The binder covers a mixed surface on an archaeal CBS domain-containing protein: a helix that runs from charged to hydrophobic residues, neighbouring loops with exposed backbone, and a strand bearing an arginine. Against it, an 87-residue minibinder lays its sheet, several loops and a helix.

Target sequence: MDLKPHNLQQFGQIKVGEIMIQDPLYITPNEKISTTELLMLRKNIGGLPVVSSRDEKQLLGIITQRDIRLAKFAMSIESQTLVRDLMTSEPYVAKKTDTLKNILKKMFRFNIERLPVVNEQNQLVGLVLERNILDKLAEFLINE

Starting binder sequence: MKLLAVIESEYPRVKTFIFRDDQGNLYQVVVTIKPLGEDEVLKRFLWIKIRRDGKLVGKFDGSERISREEAERKVRGLDEFLRREDR

In silico complex, binder last:
């Protein structure tokens, strides 16, 4: 299949808000790593945005199964180890109004698999995975 | 993940892994194994996450007293994990 420049441009102009996971699961910094790992396994989730509270949802970080596995090889995880201890603070983020062109450049260039989506008040509103973009591309190609 | 470097020394036993994670950060993980007796070691670790703009976005430091065999098993596990995830 040949992609014409116009078609590729249209795909690149699609907004993050159109493809993001709405209302993603999240966690808070005070949660135990053991509870967090169990949640990730039960829900088949590789990474979770970390927010200040369920009421305010200020984005603070991101924690992944890889972070937890890496920590377990490096040390014995204590029962008191918290999300705040292992999370990545100040992760890269996206806005609903970002285009797929913009986030693909960032995700590919910086090797990012997932981006929390925040509003102007830094509150969590969504999550974009590489898979979401691939699903949209497949949809776009089929409907052409 | 992309494994960038593995640096080892045998005296003292130190292994350093440098890689880029799936959030765009540079990770440095340093593992040190120091003998404490016949079969026991002090295993120390330090990991640092650095964002592309140089900002420190995570740091964890710790130690544990464990058997030499378990310490070596954990180091091998970490190495295997990072190499399997390398792309």
């Amino acid at each position: 299949m040949d992609l014409k420049p116009h078609n590729l441009q249209q795909f690149g102009q699609i907004k993050v808000g159109e493809i993001m996971i709405q209302d993603p699961l999240y966690i808070t910094p005070n949660e135990k790593i053991s509870t967090t790992e169990l949640l990730m396994l039960r829900k088949n989730i590789g990474g979770l945005p970390v927010v200040s509270s369920r009421d305010e949802k200020q984005l603070l970080g991101i924690i992944t199964q890889r972070d937890i596995r890496l920590a377990k090889f490096a040390m014995s995880i204590e029962s008191q180890t918290l999300v705040r201890d292992l999370m990545t603070s100040e992760p890269y983020v996206a806005k609903k109004t970002d285009t797929l062109k913009n986030i693909l450049k960032k995700m590919f260039r910086f090797n990012i698999e997932r981006l929390p989506v925040v509003n102007e008040q830094n509150q969590l509103v969504g999550l974009v995975l590489e898979r979401n973009i691939l699903d949209k591309l497949a949809e776009f190609l089929i409907n052409e | 993940m992309k494994l960038l470097a593995v640096i080892e020394s045998e005296y003292p036993r130190v292994k350093t892994f440098i890689f880029r994670d799936d959030q765009g950060n540079l990770y440095q993980v340093v593992v040190t194994i120091k003998p404490l007796g016949e079969d026991e070691v002090l295993k120390r670790f330090l990991w640092i996450k650095i964002r592309r703009d140089g900002k420190l976005v995570g740091k964890f430091d710790g130690s544990e007293r464990i058997s030499r065999e378990e310490a070596e098993r954990k180091v091998r596990g970490l190495d295997e994990f990072l190499r399997r995830e390398d792309r």

All structures and binding effects described here are predicted by computation, not measured in a laboratory. Each mutant is made from the running best and compared with it, beginning with the starting design. Replacements are always in the binder, and target residues are identified as such.

## Across the sheet

What follows from N25→H/P35→K/G62→V/I66→L, in strands 3 and 5? Predicted binding is improved, and this mutant becomes the running best. H25 rests against target T88, which asparagine only grazed, and V62 gives target A74 a hydrophobic partner where glycine offered none. Positions 35 and 66 make no lasting target contact before or after. The added packing may explain the gain, but no single replacement can be credited.

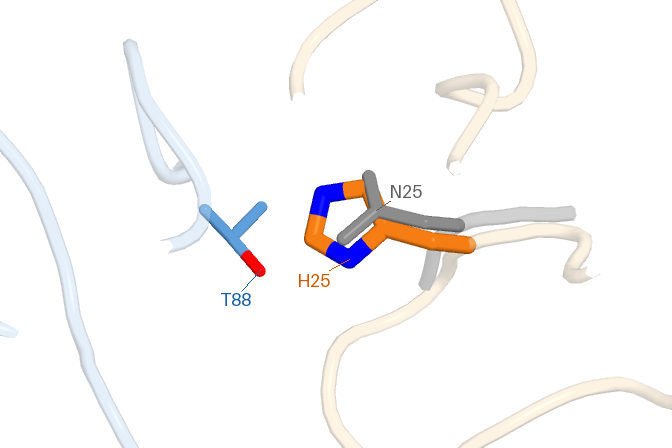
N25→H beside target T88, with the old side chain gray, the new one orange and target residues blue. Only one of the repeated predictions is pictured each time, with dashes for its possible hydrogen bonds; the text counts only contacts that most of the models share.

## A larger ring and a reversed charge

How does F45→W/R52→E fare, in strand 4 and the following loop? It ranks far worse. Position 45 still meets target F73 and A74, and position 52 still meets target F110, but binder E64 loses its hold on target M75 and S76. The bulkier ring or the reversed charge may shift how the sheet sits.

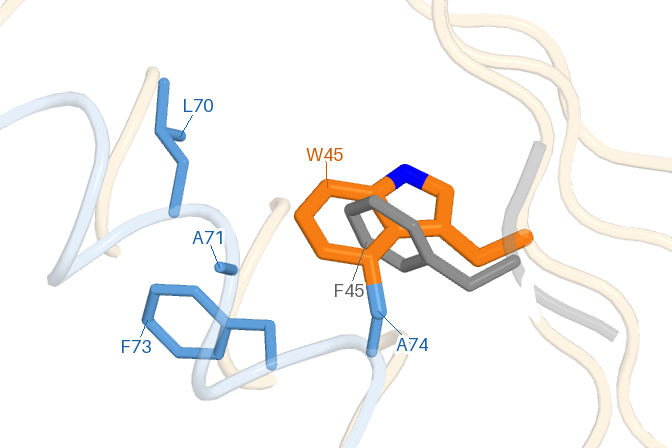
F45→W with target L70, A71, F73 and A74.

## Aromatics of the sheet

What if the sheet receives Y27→Q/F45→G/F60→L/E64→Q? Predicted binding is far weaker, and no reliable bound arrangement emerges. In the running best, the three rings cover hydrophobic target residues including L70, F73, A74 and L86, while E64 hydrogen-bonds to target S76. Removing so much nonpolar surface at once probably undermines the fit.

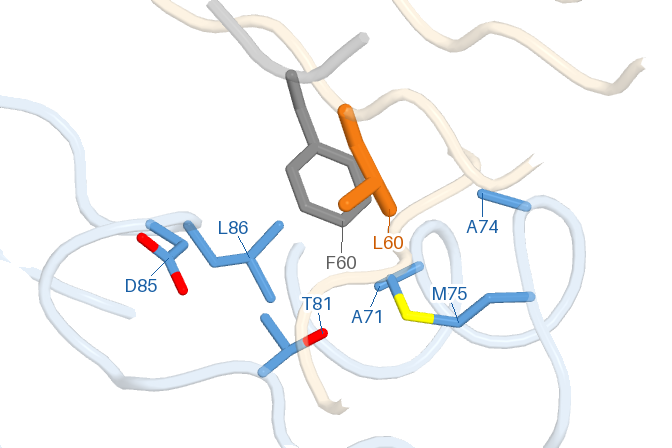
F60→L, laid onto the earlier design's pose, with target A71, A74, M75, T81, D85 and L86.

## An amide and a leucine

Does Q23→N/L78→R, in a loop and the helix, help or hurt? Predicted binding is greatly reduced, with the binder's placement left uncertain. Q23 had reached target I62, T64 and R114, and L78 had leaned on target F73. A shorter amide may fall short, and a charged arginine may suit that aromatic neighbour less well than leucine.

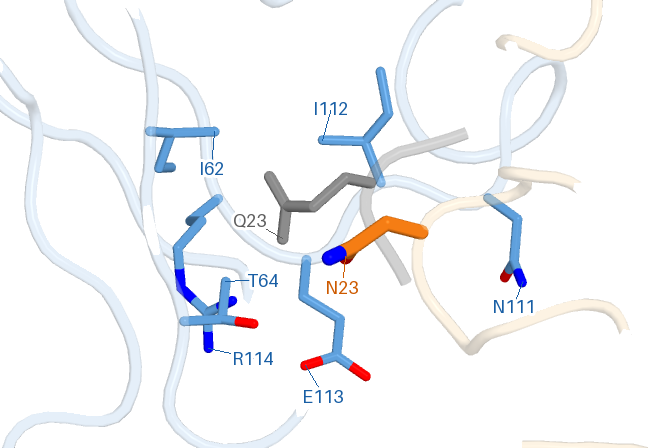
Q23→N with target I62, T64, N111, I112, E113 and R114.

## A methyl group and a charge

What comes of V57→I/E85→Q, in strand 5 and the helix? Conservative as both look, the mutant ranks far worse. I57 keeps its backbone hydrogen bonds with target S89 but no longer packs against it. Neutral Q85 gives up the salt bridge to target R66, a plausible cost, and binder D22 also loses its backbone bond to target E113.

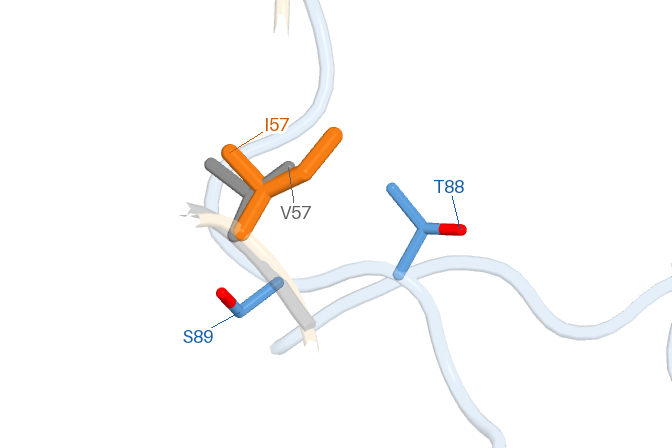
V57→I with target T88 and S89.

## Charges along the helix

Where does K74→E/E85→V leave the design? Its predicted binding is much weaker. K74 had donated a hydrogen bond to the backbone of target K72, which glutamate cannot do, and E74 merely brushes target F73 and A74. Valine at 85 again removes the salt bridge to target R66, adding to the suspicion that this acid matters.

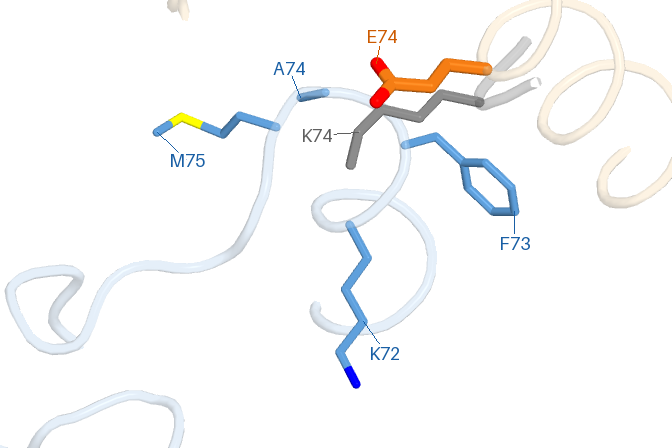
K74→E with target K72, F73, A74 and M75.

## Loop and sheet together

What should we expect of D22→S/Y27→S/W47→R/F60→L? Predicted binding is about unchanged, so the running best stays. S22 trades salt bridges with target R66 and R114 for a hydrogen bond to that same R66. S27 lets go of target D67 and L70, and L60 keeps only target A71 and L86. R47 exchanges tryptophan's packing for a salt bridge to target D67. Gains and losses may be cancelling.

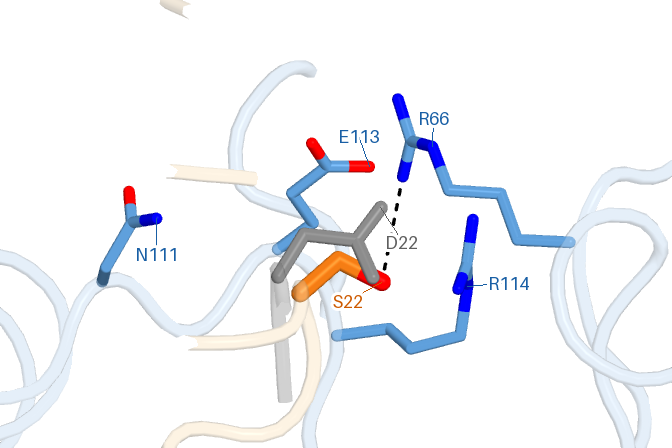
D22→S with target R66, N111, E113 and R114.

## Longer side chains

How does the complex respond to V62→L/G77→K, in strand 5 and the helix? The pair is predicted to destabilize it greatly. L62 lies against target M75 instead of A74, while K77, like glycine, only skims target F73. More distant contacts with target R66, N111 and R114 disappear, suggesting that the extra bulk shifts the binder.

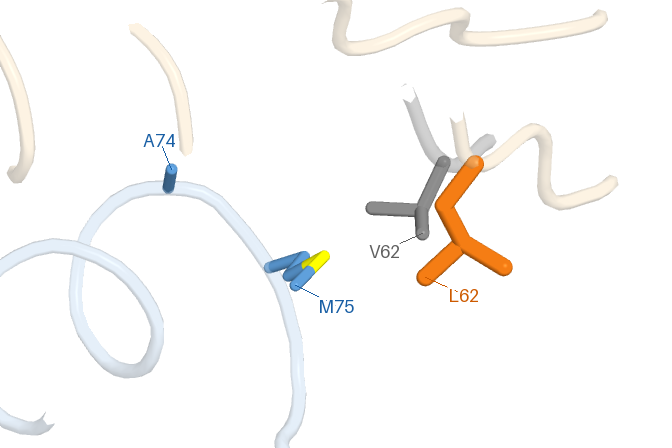
V62→L with target A74 and M75.

## Scattered positions

And M1→Q/D53→M/E64→I/G77→Y, spread over loops, sheet and helix? This mutant ranks far worse and cannot be placed on the target with any certainty. M1 had touched target R66, and E64 had made hydrogen bonds to target S76 that an isoleucine side chain cannot form. Positions 53 and 77 were marginal contacts, though larger residues there could also interfere.

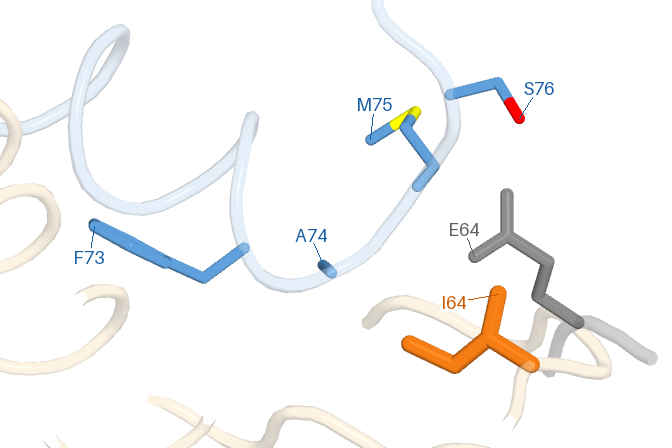
E64→I, laid onto the earlier design's pose, with target F73, A74, M75 and S76.

## Lysine to methionine

What does K43→M do by itself in strand 4? Predicted binding is reduced. Lysine's amino group had hydrogen-bonded to the backbone of target F73 and A74, whereas methionine hardly reaches the latter. The two side chains are similar in length, so the likely shortcoming is the missing hydrogen-bond donor.

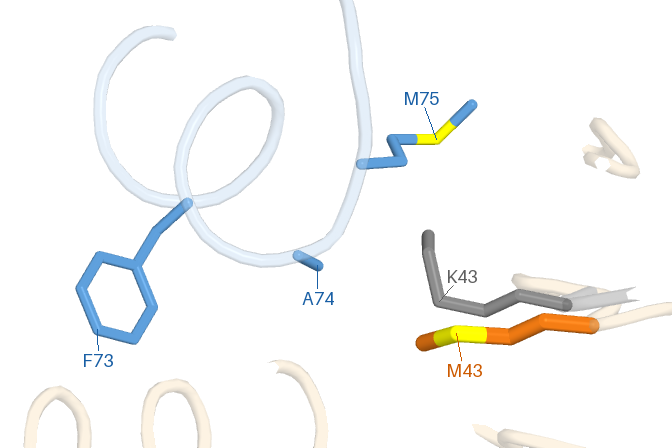
K43→M with target F73, A74 and M75.

## Lysines out and in

Is M1→F/K43→L/K49→S/L78→K a gain or a loss? Predicted binding is far weaker, with no dependable model of the complex. The old contacts suggest why. K49, in strand 4, had paired with target D67 and hydrogen-bonded to target L86 and T88, a long reach for serine. Position 43 again loses its donor, and a charge replaces the leucine beside target F73.

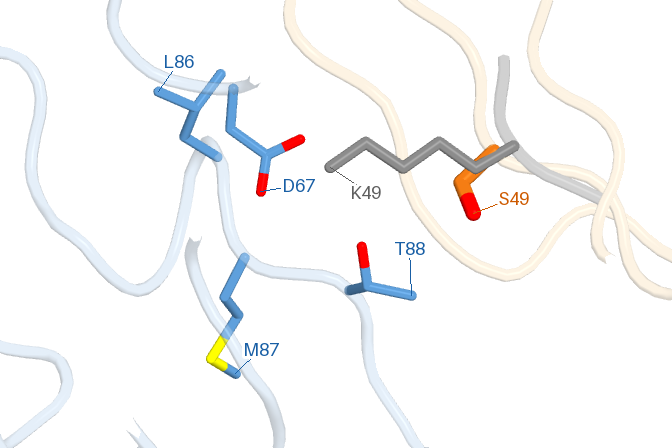
K49→S, laid onto the earlier design's pose, with target D67, L86, M87 and T88.

## Nonpolar exchanges

What happens with M1→A/L78→M, which keeps both positions nonpolar? It ranks far worse, and its docking is unresolved. Alanine may be too short to reach target R66, and flexible methionine may fit target F73 less snugly than leucine. Those modest contacts do not readily explain so large a drop.

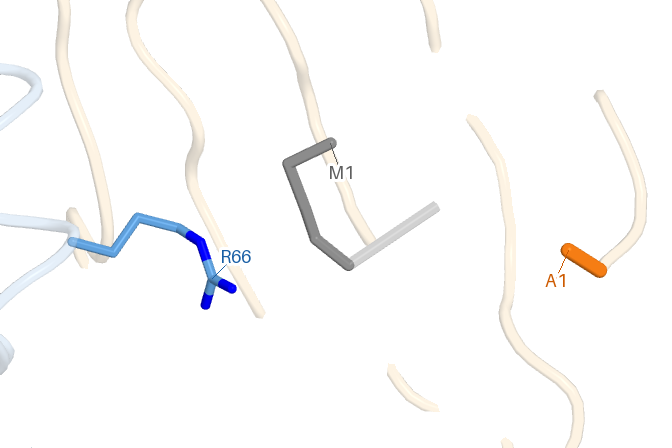
M1→A, laid onto the earlier design's pose, with target R66.

## Tyrosine to serine

How does Y27→S behave alone, in strand 3? Predicted binding is stronger, making this the running best. Tyrosine had hydrogen-bonded to target D67 and lain against target L70, while serine has no lasting target contact. Binder H25 now settles on target Y92, but other contacts nearby vanish. The contacts leave the gain unexplained, although relief of crowding is possible.

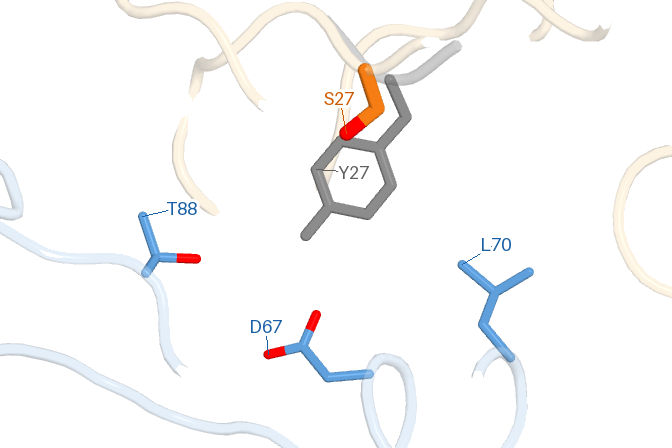
Y27→S with target D67, L70 and T88.

## Aromatics and an arginine

What is the effect of M1→W/V57→F/F81→Y/E85→R? Predicted binding is sharply reduced. W1 adds packing on target D67 and L70, and Y81, in the helix, hydrogen-bonds to the backbone of target R66. However, F57 loses the backbone-to-backbone bond with target S89, and R85 puts a positive charge where an acid had paired with target R66. These losses may outweigh the new contacts.

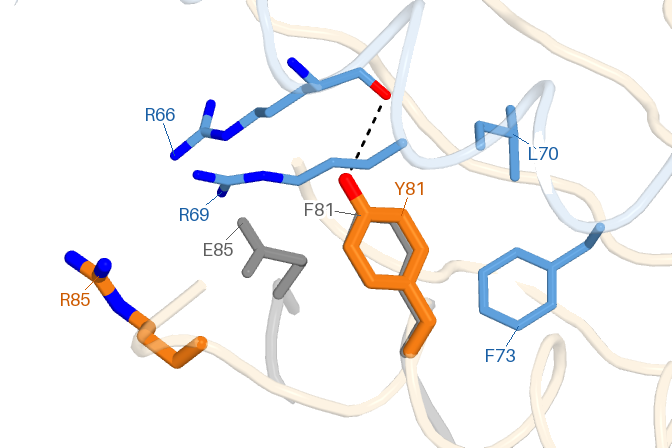
F81→Y/E85→R with target R66, R69, L70 and F73.

## Strands 3 and 4

Which way does H25→N/K43→Y move the design? It is predicted to stabilize the complex and becomes the running best. N25, the original residue, only grazes target T88 and Y92, where histidine had packed against the latter. Y43 keeps a hydrogen bond to the backbone of target F73, though not A74. Its hydroxyl can donate where methionine could not, which may explain why it is accepted, but the gain belongs to the pair.

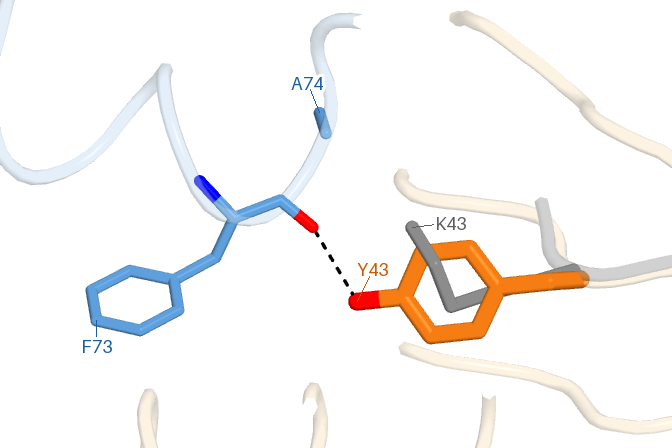
K43→Y with target F73 and A74.

## Early strands and the helix

What about K2→Q/F19→L/K74→M/L78→I? Predicted binding is essentially unchanged, and the mutant is not carried forward. L19 loses phenylalanine's contact with target L70, while M74 gains packing against target F73 and M75. I78 still meets target F73, and position 2 is peripheral. One hydrophobic contact may simply be offsetting another.

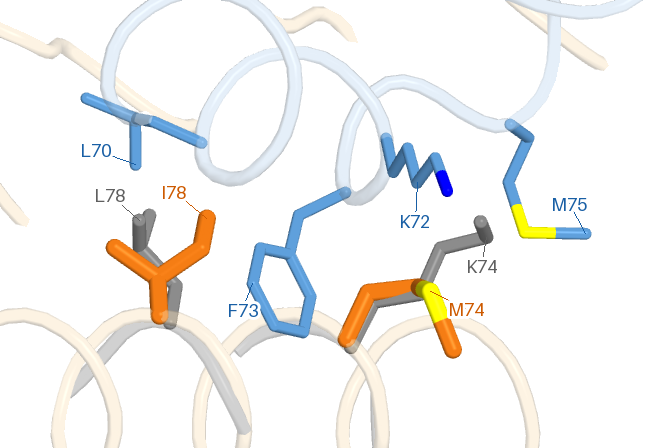
K74→M/L78→I with target L70, K72, F73 and M75.

## Charges in the loops

How does neutralizing two loop residues, D22→Q/R51→Y, turn out? The mutant ranks worse. Q22 keeps the backbone bond to target E113, but a hydrogen bond to target R66 replaces salt bridges with target R66 and R114. Y51 preserves arginine's contacts with target E90 and Y92, while binder R52 loses its bond to the latter. Since the mutant containing S22 held level, the lost salt bridges may be only part of the reason.

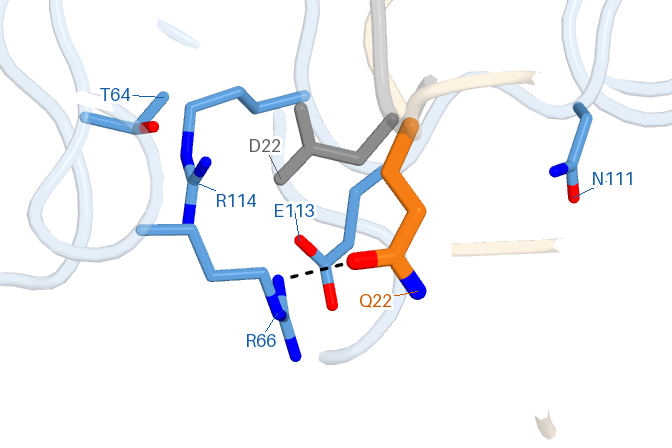
D22→Q with target T64, R66, N111, E113 and R114.

## From strand 4 to strand 5

What results from K49→H/K55→R/V57→I/F60→Y? Predicted binding is weaker. R55 retains the salt bridge to target E90, and Y60 adds a hydrogen bond to target T81. But the shorter H49 loses the hydrogen bonds to target L86 and T88, and I57 loses those to target S89, probably loosening this edge of the interface.

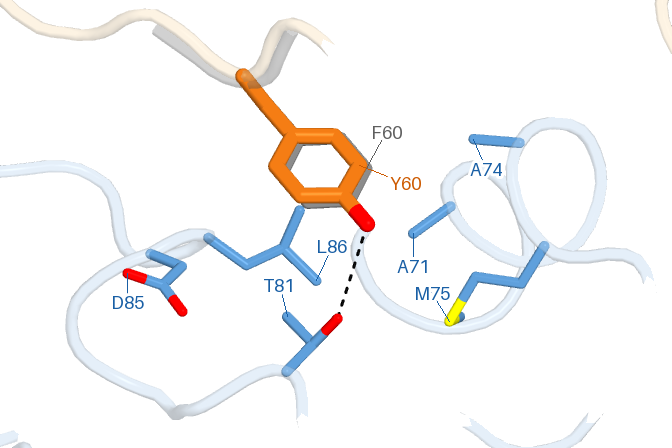
F60→Y with target A71, A74, M75, T81, D85 and L86.

## What this target wants

The overall best is the mutant made by H25→N/K43→Y. It differs from the start by Y27→S/P35→K/K43→Y/G62→V/I66→L, ranks far better, and has a confidently predicted interface.

Its sequence: MKLLAVIESEYPRVKTFIFRDDQGNLSQVVVTIKKLGEDEVLYRFLWIKIRRDGKLVGKFDVSERLSREEAERKVRGLDEFLRREDR

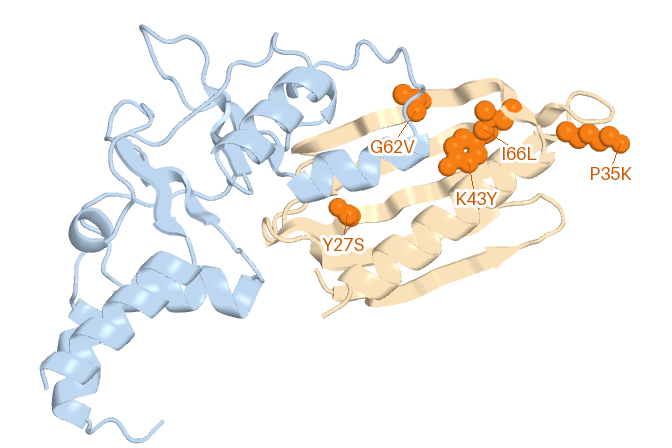
The whole final complex, with the target pale blue, the binder pale orange and side chains that differ from the start as orange spheres.

The predictions favor a hydrophobic centre. Binder F45, W47, F60 and V62 from the sheet, with L78 and F81 from the helix, cover target L70, A71, F73, A74 and L86. More bulk is not automatically useful: serine outranks tyrosine at binder position 27, and mutants that enlarge position 45 or go beyond valine at 62 rank far worse.

Around that centre, they favor polar anchors. These include a hydrogen-bond donor at binder position 43 for the backbone of target F73, a long donor at 49 for target L86 and T88, and valine at 57, whose backbone pairs with target S89. Binder E85 meets target R66, and binder D22 meets target R66 and R114, though that acid appears more negotiable.

The predictions argue against a nonpolar residue at binder position 43, removing the acid at 85, placing a positive charge at 78, or stripping F45 and F60 together. Only K43→M and Y27→S are tested alone, so the other preferences are inferences from replacements made in combination.